User: What is the target, and where does the binder sit on it?

Advisor: It is the RQC P-site tRNA stabilizing factor from Clostridia, possibly just one domain. The binder, a nanobody, sits against a loop and helix near its C-terminus. Nothing is measured in a lab: every structure and every effect is a computer prediction.

User: Here are the sequences, each numbered consecutively rather than by an antibody scheme.

Target: MRLDKFLKVSRIIKRRSVANELCDGGRVAVNGRTAKASYKVEVGDNIVVTIGDRVDSFEVLSTVERPGKEAAALMFKKV

Starting nanobody: QVQLQESGGGLVQAGGSLRLSCAASGYTLSKGIPGWYRQAPGKEREFVAAINSLDITKYADSVKGRFTISRDNAKNTVYLQMNSLKPEDTAVYYCAADPPGPGGKNYWGQGTQVTVSS

Predicted structure:
């Protein structure tokens, strides 16, 4: 699953266009490296999202394609 | 082919208990986020419970404290223990799976009827 799609379907980022812009702007790192929107997310990956002064860290638990609202919250663990 | 088979539904009086089972084939449930949904006549299907690979669970507010989702990975099966049942719990209960991968789709069982009489 693409990084921008993962951020959107997991509901970490509400809109895919915003997720894409954050990735292309260097605001998203995966496993300690800045990642592009096209990066293929794997279970066990650590994602760090920086928006202004906020830094949020997540561990990827699932890459299911069509989670409902409630299942989306189970796709990751906030660190 | 992914197949989901629910069982354990039936007629029960209010305050009673039922345990639903969903056995999967063609997909390993522990790799996804399997869950339970229900649909009462004339209503939209609603979320009941889900469980992830770390056994972290989520419940609808209407069932918290009464229902427990669990799984047995060796049997590739997910369960719903339903306690303190109410007439409002009357619905067809569906097991769902959403396997990871390109073009992924939700798979649903045929459903099992739960009827709670007052």
């Amino acid at each position: 699953m693409r990084l921008d799609k993962f951020l959107k379907v997991s509901r970490i980022i509400k809109r895919r266009s915003v997720a894409n812009e954050l990735c292309d702007g260097g605001r998203v790192a995966v496993n300690g490296r800045t990642a592009k929107a096209s990066y293929k997310v794997e279970v066990g990956d650590n994602i760090v999202v920086t928006i202004g002064d906020r830094v949020d860290s997540f561990e990827v638990l699932s890459t299911v394609e069509r989670p409902g609202k409630e299942a989306a919250a189970l796709m990751f663990k906030k660190v | 082919q992914v197949q989901l088979q629910e069982s354990g539904g039936g007629l029960v009086q209010a305050g009673g208990s039922l345990r639903l089972s969903c056995a999967a084939s063609g997909y390993t449930l522990s790799k996804g986020i399997p869950g339970w949904y229900r649909q009462a006549p004339g209503k939209e299907r609603e979320f009941v419970a889900a469980i992830n690979s770390l056994d972290i669970t989520k419940y609808a507010d209407s069932v918290k404290g009464r229902f427990t989702i669990s799984r047995d990975n060796a049997k590739n099966t997910v369960y719903l223990q339903m306690n303190s049942l109410k007439p409002e719990d009357t619905a067809v209960y569906y097991c769902a799976a959403d396997p990871p991968g390109p073009g992924g789709k939700n798979y649903w069982g045929q459903g099992t009827q739960v009827t709670v009489s007052s």

What holds them together?

Advisor: The nanobody's Ile33, Asn52, Ile56 and Lys58 surround the target's Leu74. Its Phe47 and Leu54 rest on the target's Glu70 and Leu61, while CDR3 reaches Val64 and Arg66. Each step mutates the template, meaning the best nanobody so far.

User: What do Gly32 to Arg and Gly104 to Glu do?

Advisor: They are expected to hurt. In CDR1, Gly32 grazes the target's Val64, but arginine finds no steady partner. In CDR3, Gly104's backbone hydrogen bond to the target's Arg66 dwindles to a faint touch, despite glutamate's complementary charge.

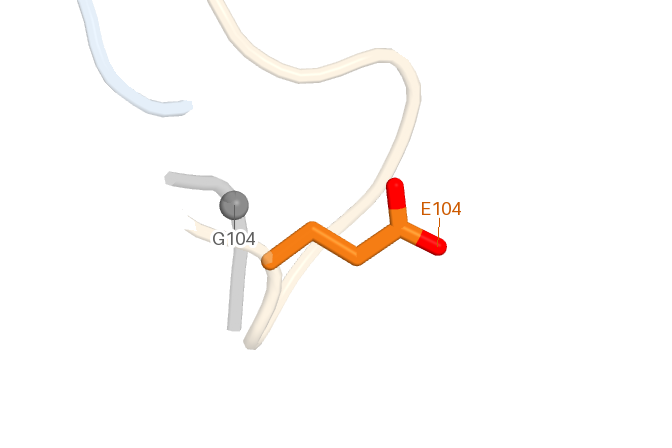
Gly104 to Glu, with old side chains gray, new ones orange and target residues blue, though none is close enough to draw here. Throughout, dashed lines are the polar contacts of just the one model drawn; a bond that most other predictions lack is treated as absent in the text.

User: And Lys58 to Tyr with Gly101 to Asn?

Advisor: That is expected to hurt badly. Lys58 in CDR2 lies against the target's Glu70 and Leu74, and Gly101 in CDR3 brushes Glu65. The variant has no reliable predicted placement, possibly because tyrosine removes a positive charge beside Glu70.

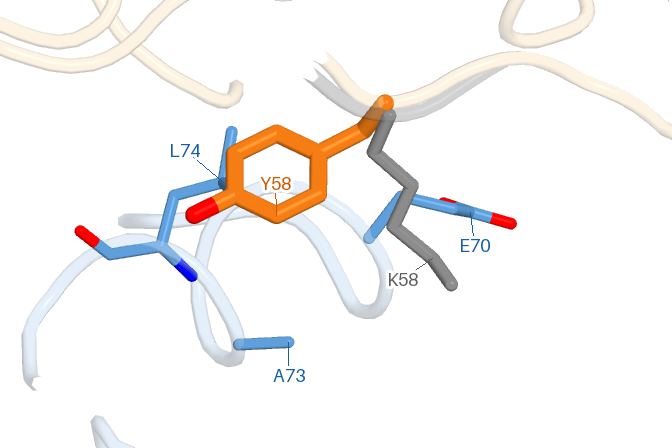
Lys58 to Tyr, overlaid on the template's pose near target Glu70, Ala73 and Leu74.

User: What about Pro100 to Lys and Gly101 to Tyr?

Advisor: Expect these to hurt. Both CDR3 residues only skim the target, between Thr63 and Glu65, yet the docking becomes uncertain. Proline and glycine may matter for loop shape.

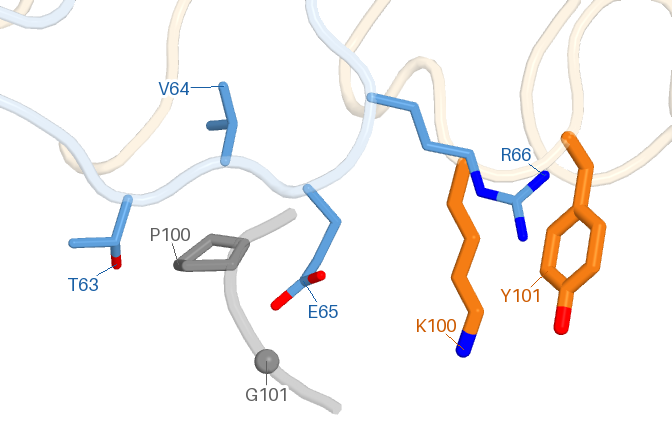
Pro100 to Lys and Gly101 to Tyr, overlaid near target Thr63 through Arg66.

User: Gly32 to Tyr with Ile56 to Asn?

Advisor: The pair is expected to hurt greatly, leaving no trustworthy pose. Polar asparagine may be a poor substitute for CDR2's Ile56 against the target's greasy Leu74, though the added bulk at 32 could also contribute.

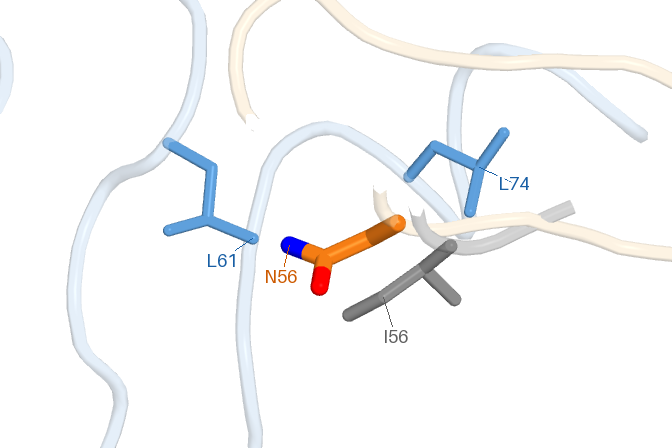
Ile56 to Asn beside target Leu61 and Leu74.

User: How do Ile33 to Val and Gly101 to His fare?

Advisor: They are expected to hurt severely. Ile33 in CDR1 nestles among the target's Ser62, Ala71, Leu74 and Met75. Valine, one carbon smaller, might underfill that space, but without a dependable pose, histidine is equally suspect.

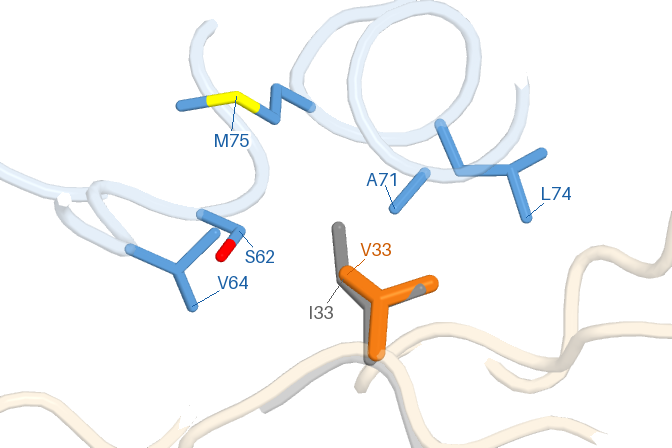
Ile33 to Val among target Ser62, Val64, Ala71, Leu74 and Met75.

User: Ile51 to Asp and Ser53 to Ile?

Advisor: These are expected to hurt a lot, and the placement becomes unclear. The original CDR2 residues just graze the target's Leu74 and Leu61, respectively. Position 51 usually faces a nanobody's core, where a charge could disturb the fold.

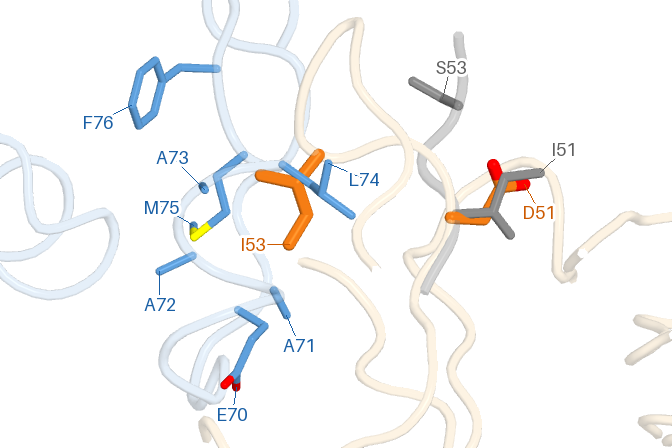
Ile51 to Asp and Ser53 to Ile, overlaid near target Glu70 through Phe76.

User: What happens with Asn52 to Val and Asp98 to Tyr?

Advisor: Together they are expected to hurt sharply. Asn52 in CDR2 hydrogen-bonds to the target's Leu74 backbone, which valine's side chain cannot do. In CDR3, a bulky ring replaces Asp98 against the target's Val64. No convincing pose emerges to separate these effects.

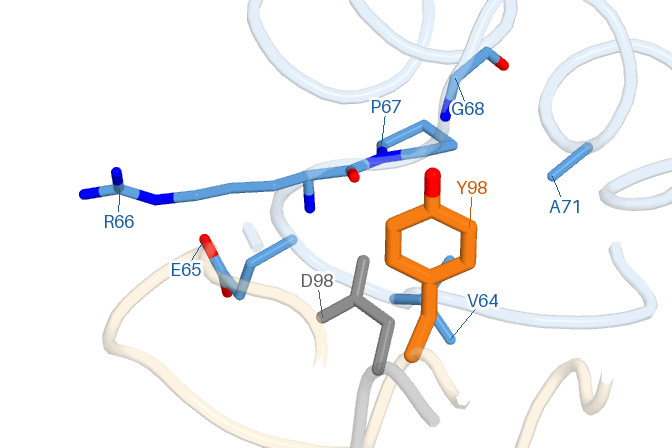
Asp98 to Tyr, overlaid near target Val64 through Gly68 and Ala71.

User: Thr57 to Ser with Gly101 to Leu?

Advisor: This is expected to hurt, with the docking left in doubt. Thr57 in CDR2 hardly meets the target's Leu74, so contacts explain little. Losing glycine's flexibility at 101 is one possible cause.

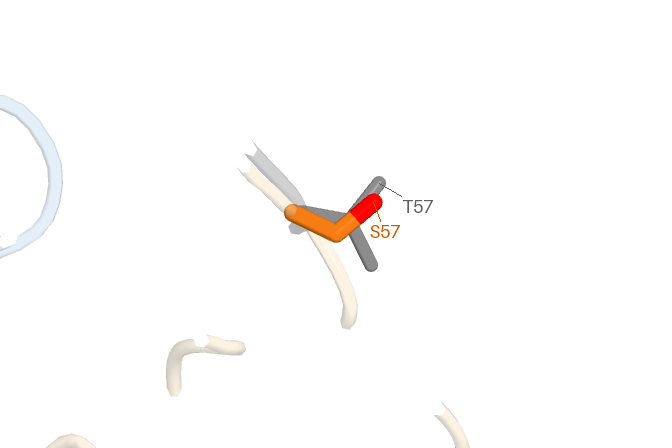
Thr57 to Ser, with no target residue close enough to draw.

User: And Ile33 to Met with Pro99 to Arg?

Advisor: Expect them to hurt considerably, with no settled pose. Unbranched methionine may fit less snugly beside the target's Leu74, while replacing Pro99, which brushes the target's Glu65, may loosen CDR3.

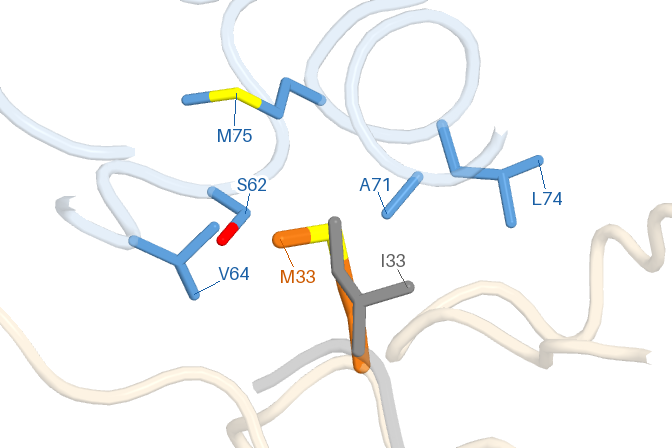
Ile33 to Met, overlaid among target Ser62, Val64, Ala71, Leu74 and Met75.

User: Ile33 to Phe and Thr57 to Ser?

Advisor: They are expected to hurt badly, and no placement is credible. Smaller, unbranched and aromatic replacements have now all lost ground at 33, suggesting that the target prefers isoleucine's shape, though each comes with another mutation.

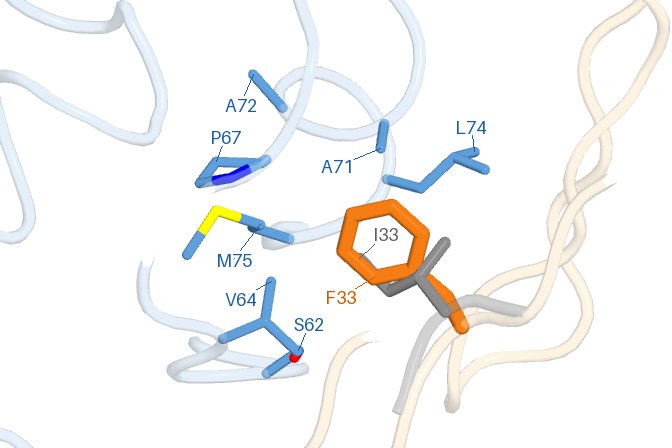
Ile33 to Phe, overlaid near target Val64, Ala71, Leu74 and Met75.

User: What about Ala50 to Phe with Gly101 to Tyr?

Advisor: That pair is expected to hurt heavily. Ala50 in CDR2 lightly touches the target's Leu74, and a ring might crowd it. The pose is uncertain, as in the earlier variant carrying Tyr101.

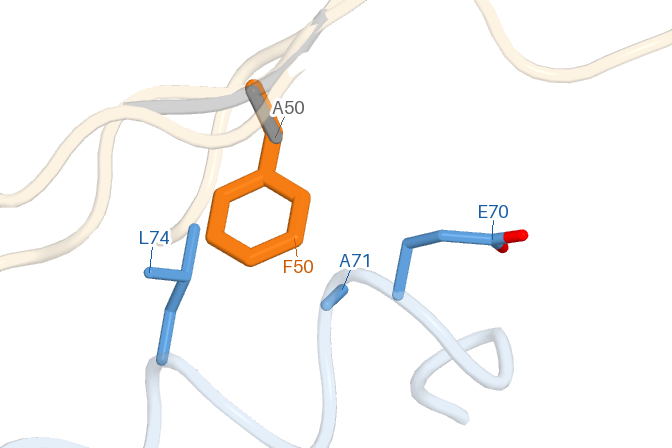
Ala50 to Phe, overlaid near target Glu70, Ala71 and Leu74.

User: Leu54 to Phe and Gly104 to Ala?

Advisor: These are expected to help, and both enter the template. In CDR2, Phe54 keeps leucine's contact with the target's Leu61 and also reaches Val43, plausibly covering more hydrophobic surface. Ala104 preserves the backbone hydrogen bond to the target's Arg66. Neither can take sole credit.

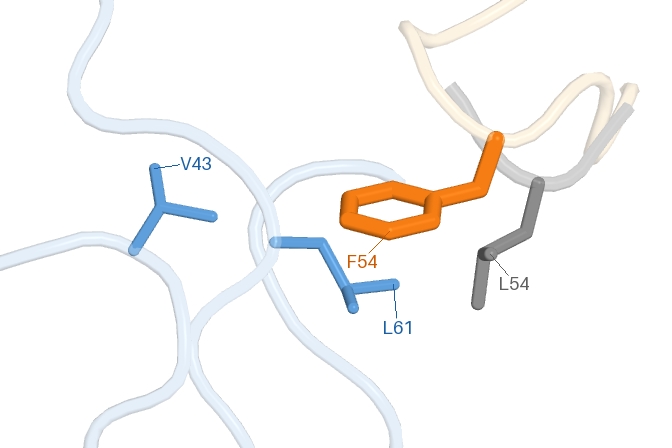
Leu54 to Phe beside target Val43 and Leu61.

User: How about Ile56 to Phe with Asp98 to Glu?

Advisor: The combination is expected to help and is carried forward. Phe56 trades the target's Leu74 for Leu61 and Lys77, both of which offer hydrocarbon surface to a ring. Glu98, one carbon longer, leaves the target's Val64 to rest on Pro67 and hydrogen-bond to the Gly68 backbone. Meanwhile, Ile33 loses contact with the target's Met75.

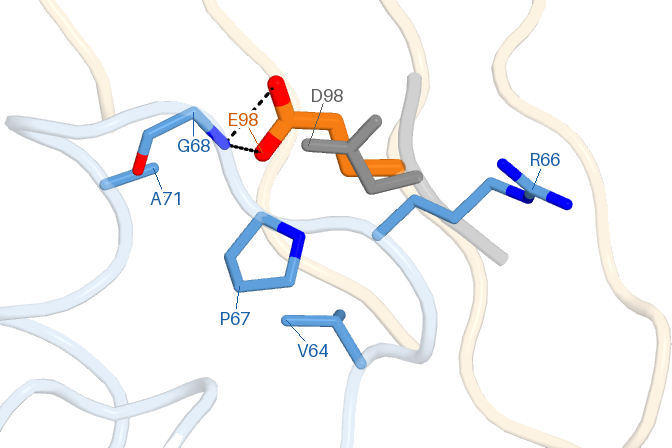
Asp98 to Glu near target Val64, Arg66, Pro67, Gly68 and Ala71.

User: Gly32 to Met and Ser53 to Ile?

Advisor: They are expected to hurt greatly, leaving the placement unresolved. Both enlarge small residues that skim the target, at Val64 and Leu61 respectively, so crowding or altered loop shape may be responsible.

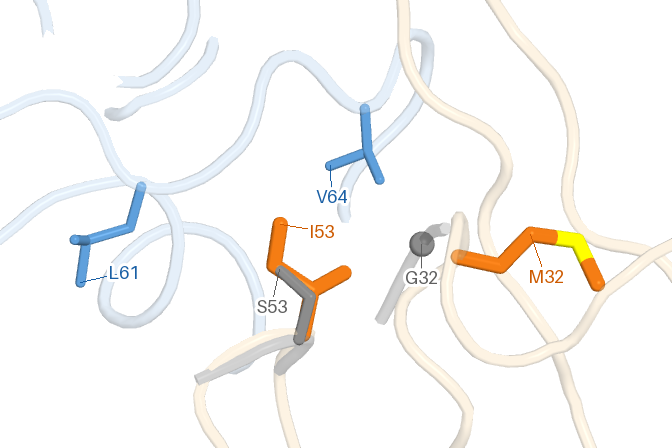
Gly32 to Met and Ser53 to Ile, overlaid near target Leu61 and Val64.

User: What do Gly101 to Glu and Lys105 to Glu do?

Advisor: Overall, they are expected to hurt. In CDR3, Glu105 turns lysine's faint contact with the target's Arg66 into a salt bridge. However, Glu101 brings a like charge near the target's Glu65, and Ala104 stops packing against that residue, which may outweigh the bridge.

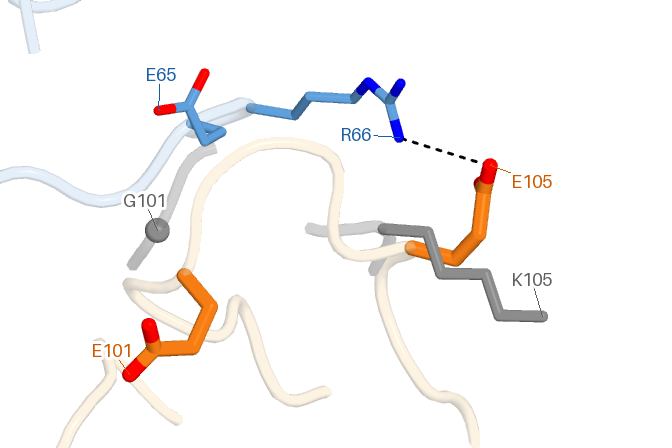
Gly101 to Glu and Lys105 to Glu beside target Glu65 and Arg66.

User: And Pro34 to Asp with Lys105 to Glu?

Advisor: This is expected to help greatly, and it becomes the template. Glu105 again pairs with the target's Arg66, and Gly103 gains a backbone hydrogen bond to the target's Glu65. Neither proline nor aspartate at CDR1 position 34 makes steady target contact, so any contribution there is probably indirect. The contrast with the previous step points to Glu101 as a liability, Asp34 as an asset, or both.

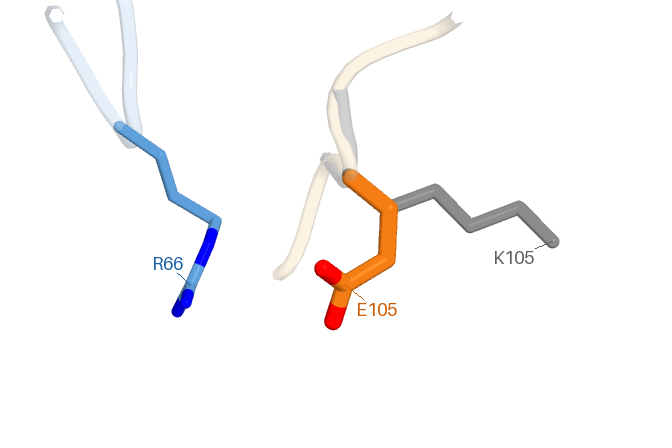
Lys105 to Glu beside target Arg66.

User: Gly32 to Tyr with Asn52 to Ile?

Advisor: Expect those to hurt severely, with no reliable pose. Like valine, isoleucine at 52 lacks a side-chain donor for the target's Leu74 backbone. Tyr32 also appears in an earlier setback, so blame remains unassigned.

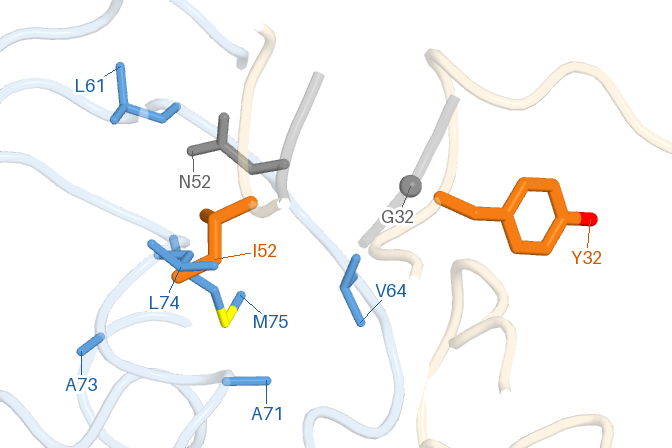
Gly32 to Tyr and Asn52 to Ile, overlaid near target Leu61, Val64 and Leu74.

User: Phe54 to Met and Gly103 to Lys?

Advisor: The pair is expected to hurt. Met54 keeps the target's Leu61 but loses Val43, and Lys103 gives up the backbone hydrogen bond to the target's Glu65. Ile33 gains contact with the target's Ala71, apparently too little to compensate.

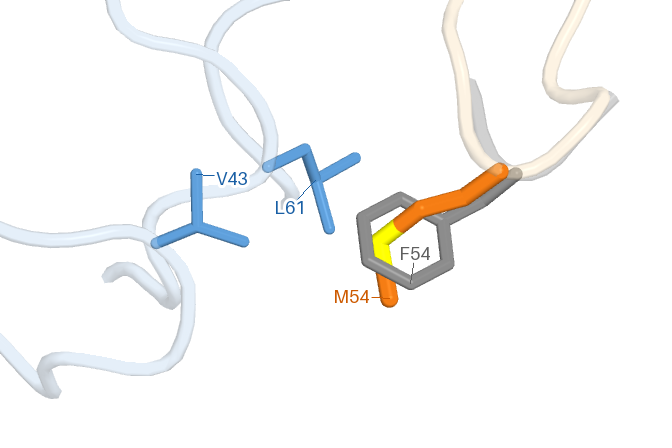
Phe54 to Met beside target Val43 and Leu61.

User: What about Pro100 to Leu with Gly103 to Thr?

Advisor: They are expected to hurt badly, and the docking becomes doubtful. Pro100 skims the target's Thr63 through Glu65, and Gly103 bonds to Glu65 through its backbone. Replacing both may distort CDR3.

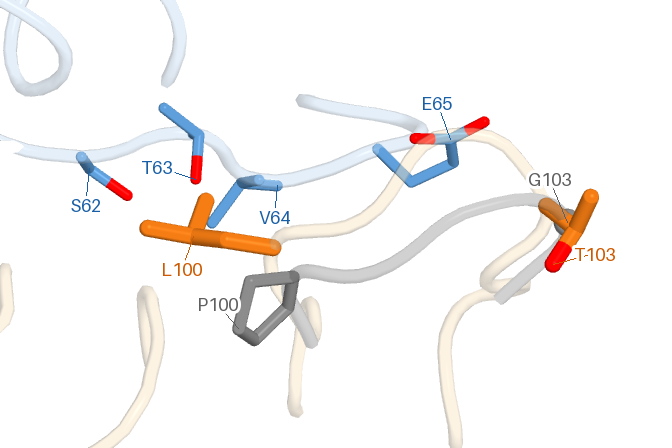
Pro100 to Leu and Gly103 to Thr, overlaid near target Ser62 through Glu65.

User: Which design is best overall?

Advisor: The template carrying Asp34, Phe54, Phe56, Glu98, Ala104 and Glu105. It is predicted to bind far better than the start, with a confidently modelled interface.

Final nanobody: QVQLQESGGGLVQAGGSLRLSCAASGYTLSKGIDGWYRQAPGKEREFVAAINSFDFTKYADSVKGRFTISRDNAKNTVYLQMNSLKPEDTAVYYCAAEPPGPGAENYWGQGTQVTVSS

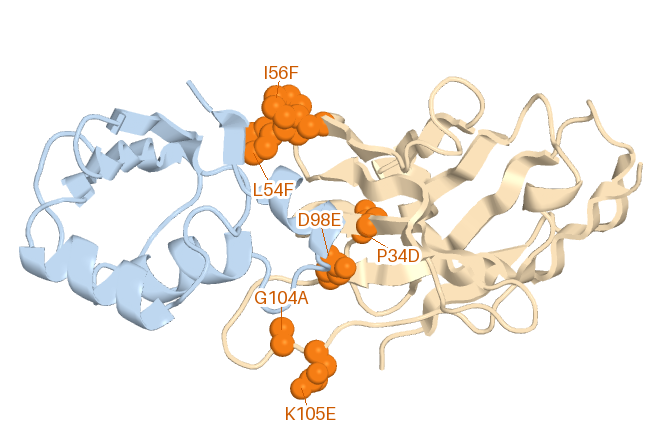
The final complex, with the target pale blue, the nanobody pale orange and mutated side chains as orange spheres.

User: So what does this target want from a binder?

Advisor: The predictions favor hydrophobic coverage alongside precise polar contacts, though paired mutations make individual preferences tentative. Around the target's Leu74, keep branched Ile33 and hydrogen-bonding Asn52, with Lys58 and Phe47 against its Glu70. Aromatic rings at nanobody positions 54 and 56 suit the target's Val43, Leu61 and Lys77.

Along the target's loop, the predictions favor glutamate at 98 for the Gly68 backbone and at 105 for Arg66's charge. The nanobody's Pro99 and Gly103 hydrogen-bond to the target's Glu65, small Ala104 packs against it, and Asn106 bonds to the Arg66 backbone. Asp34 is worth retaining, although its role is unclear.

They argue against replacing Ile33, making 52 hydrophobic, enlarging Gly32 or Ser53, and disturbing CDR3's Pro99, Pro100, Gly101 or Gly103, even where those residues make little contact.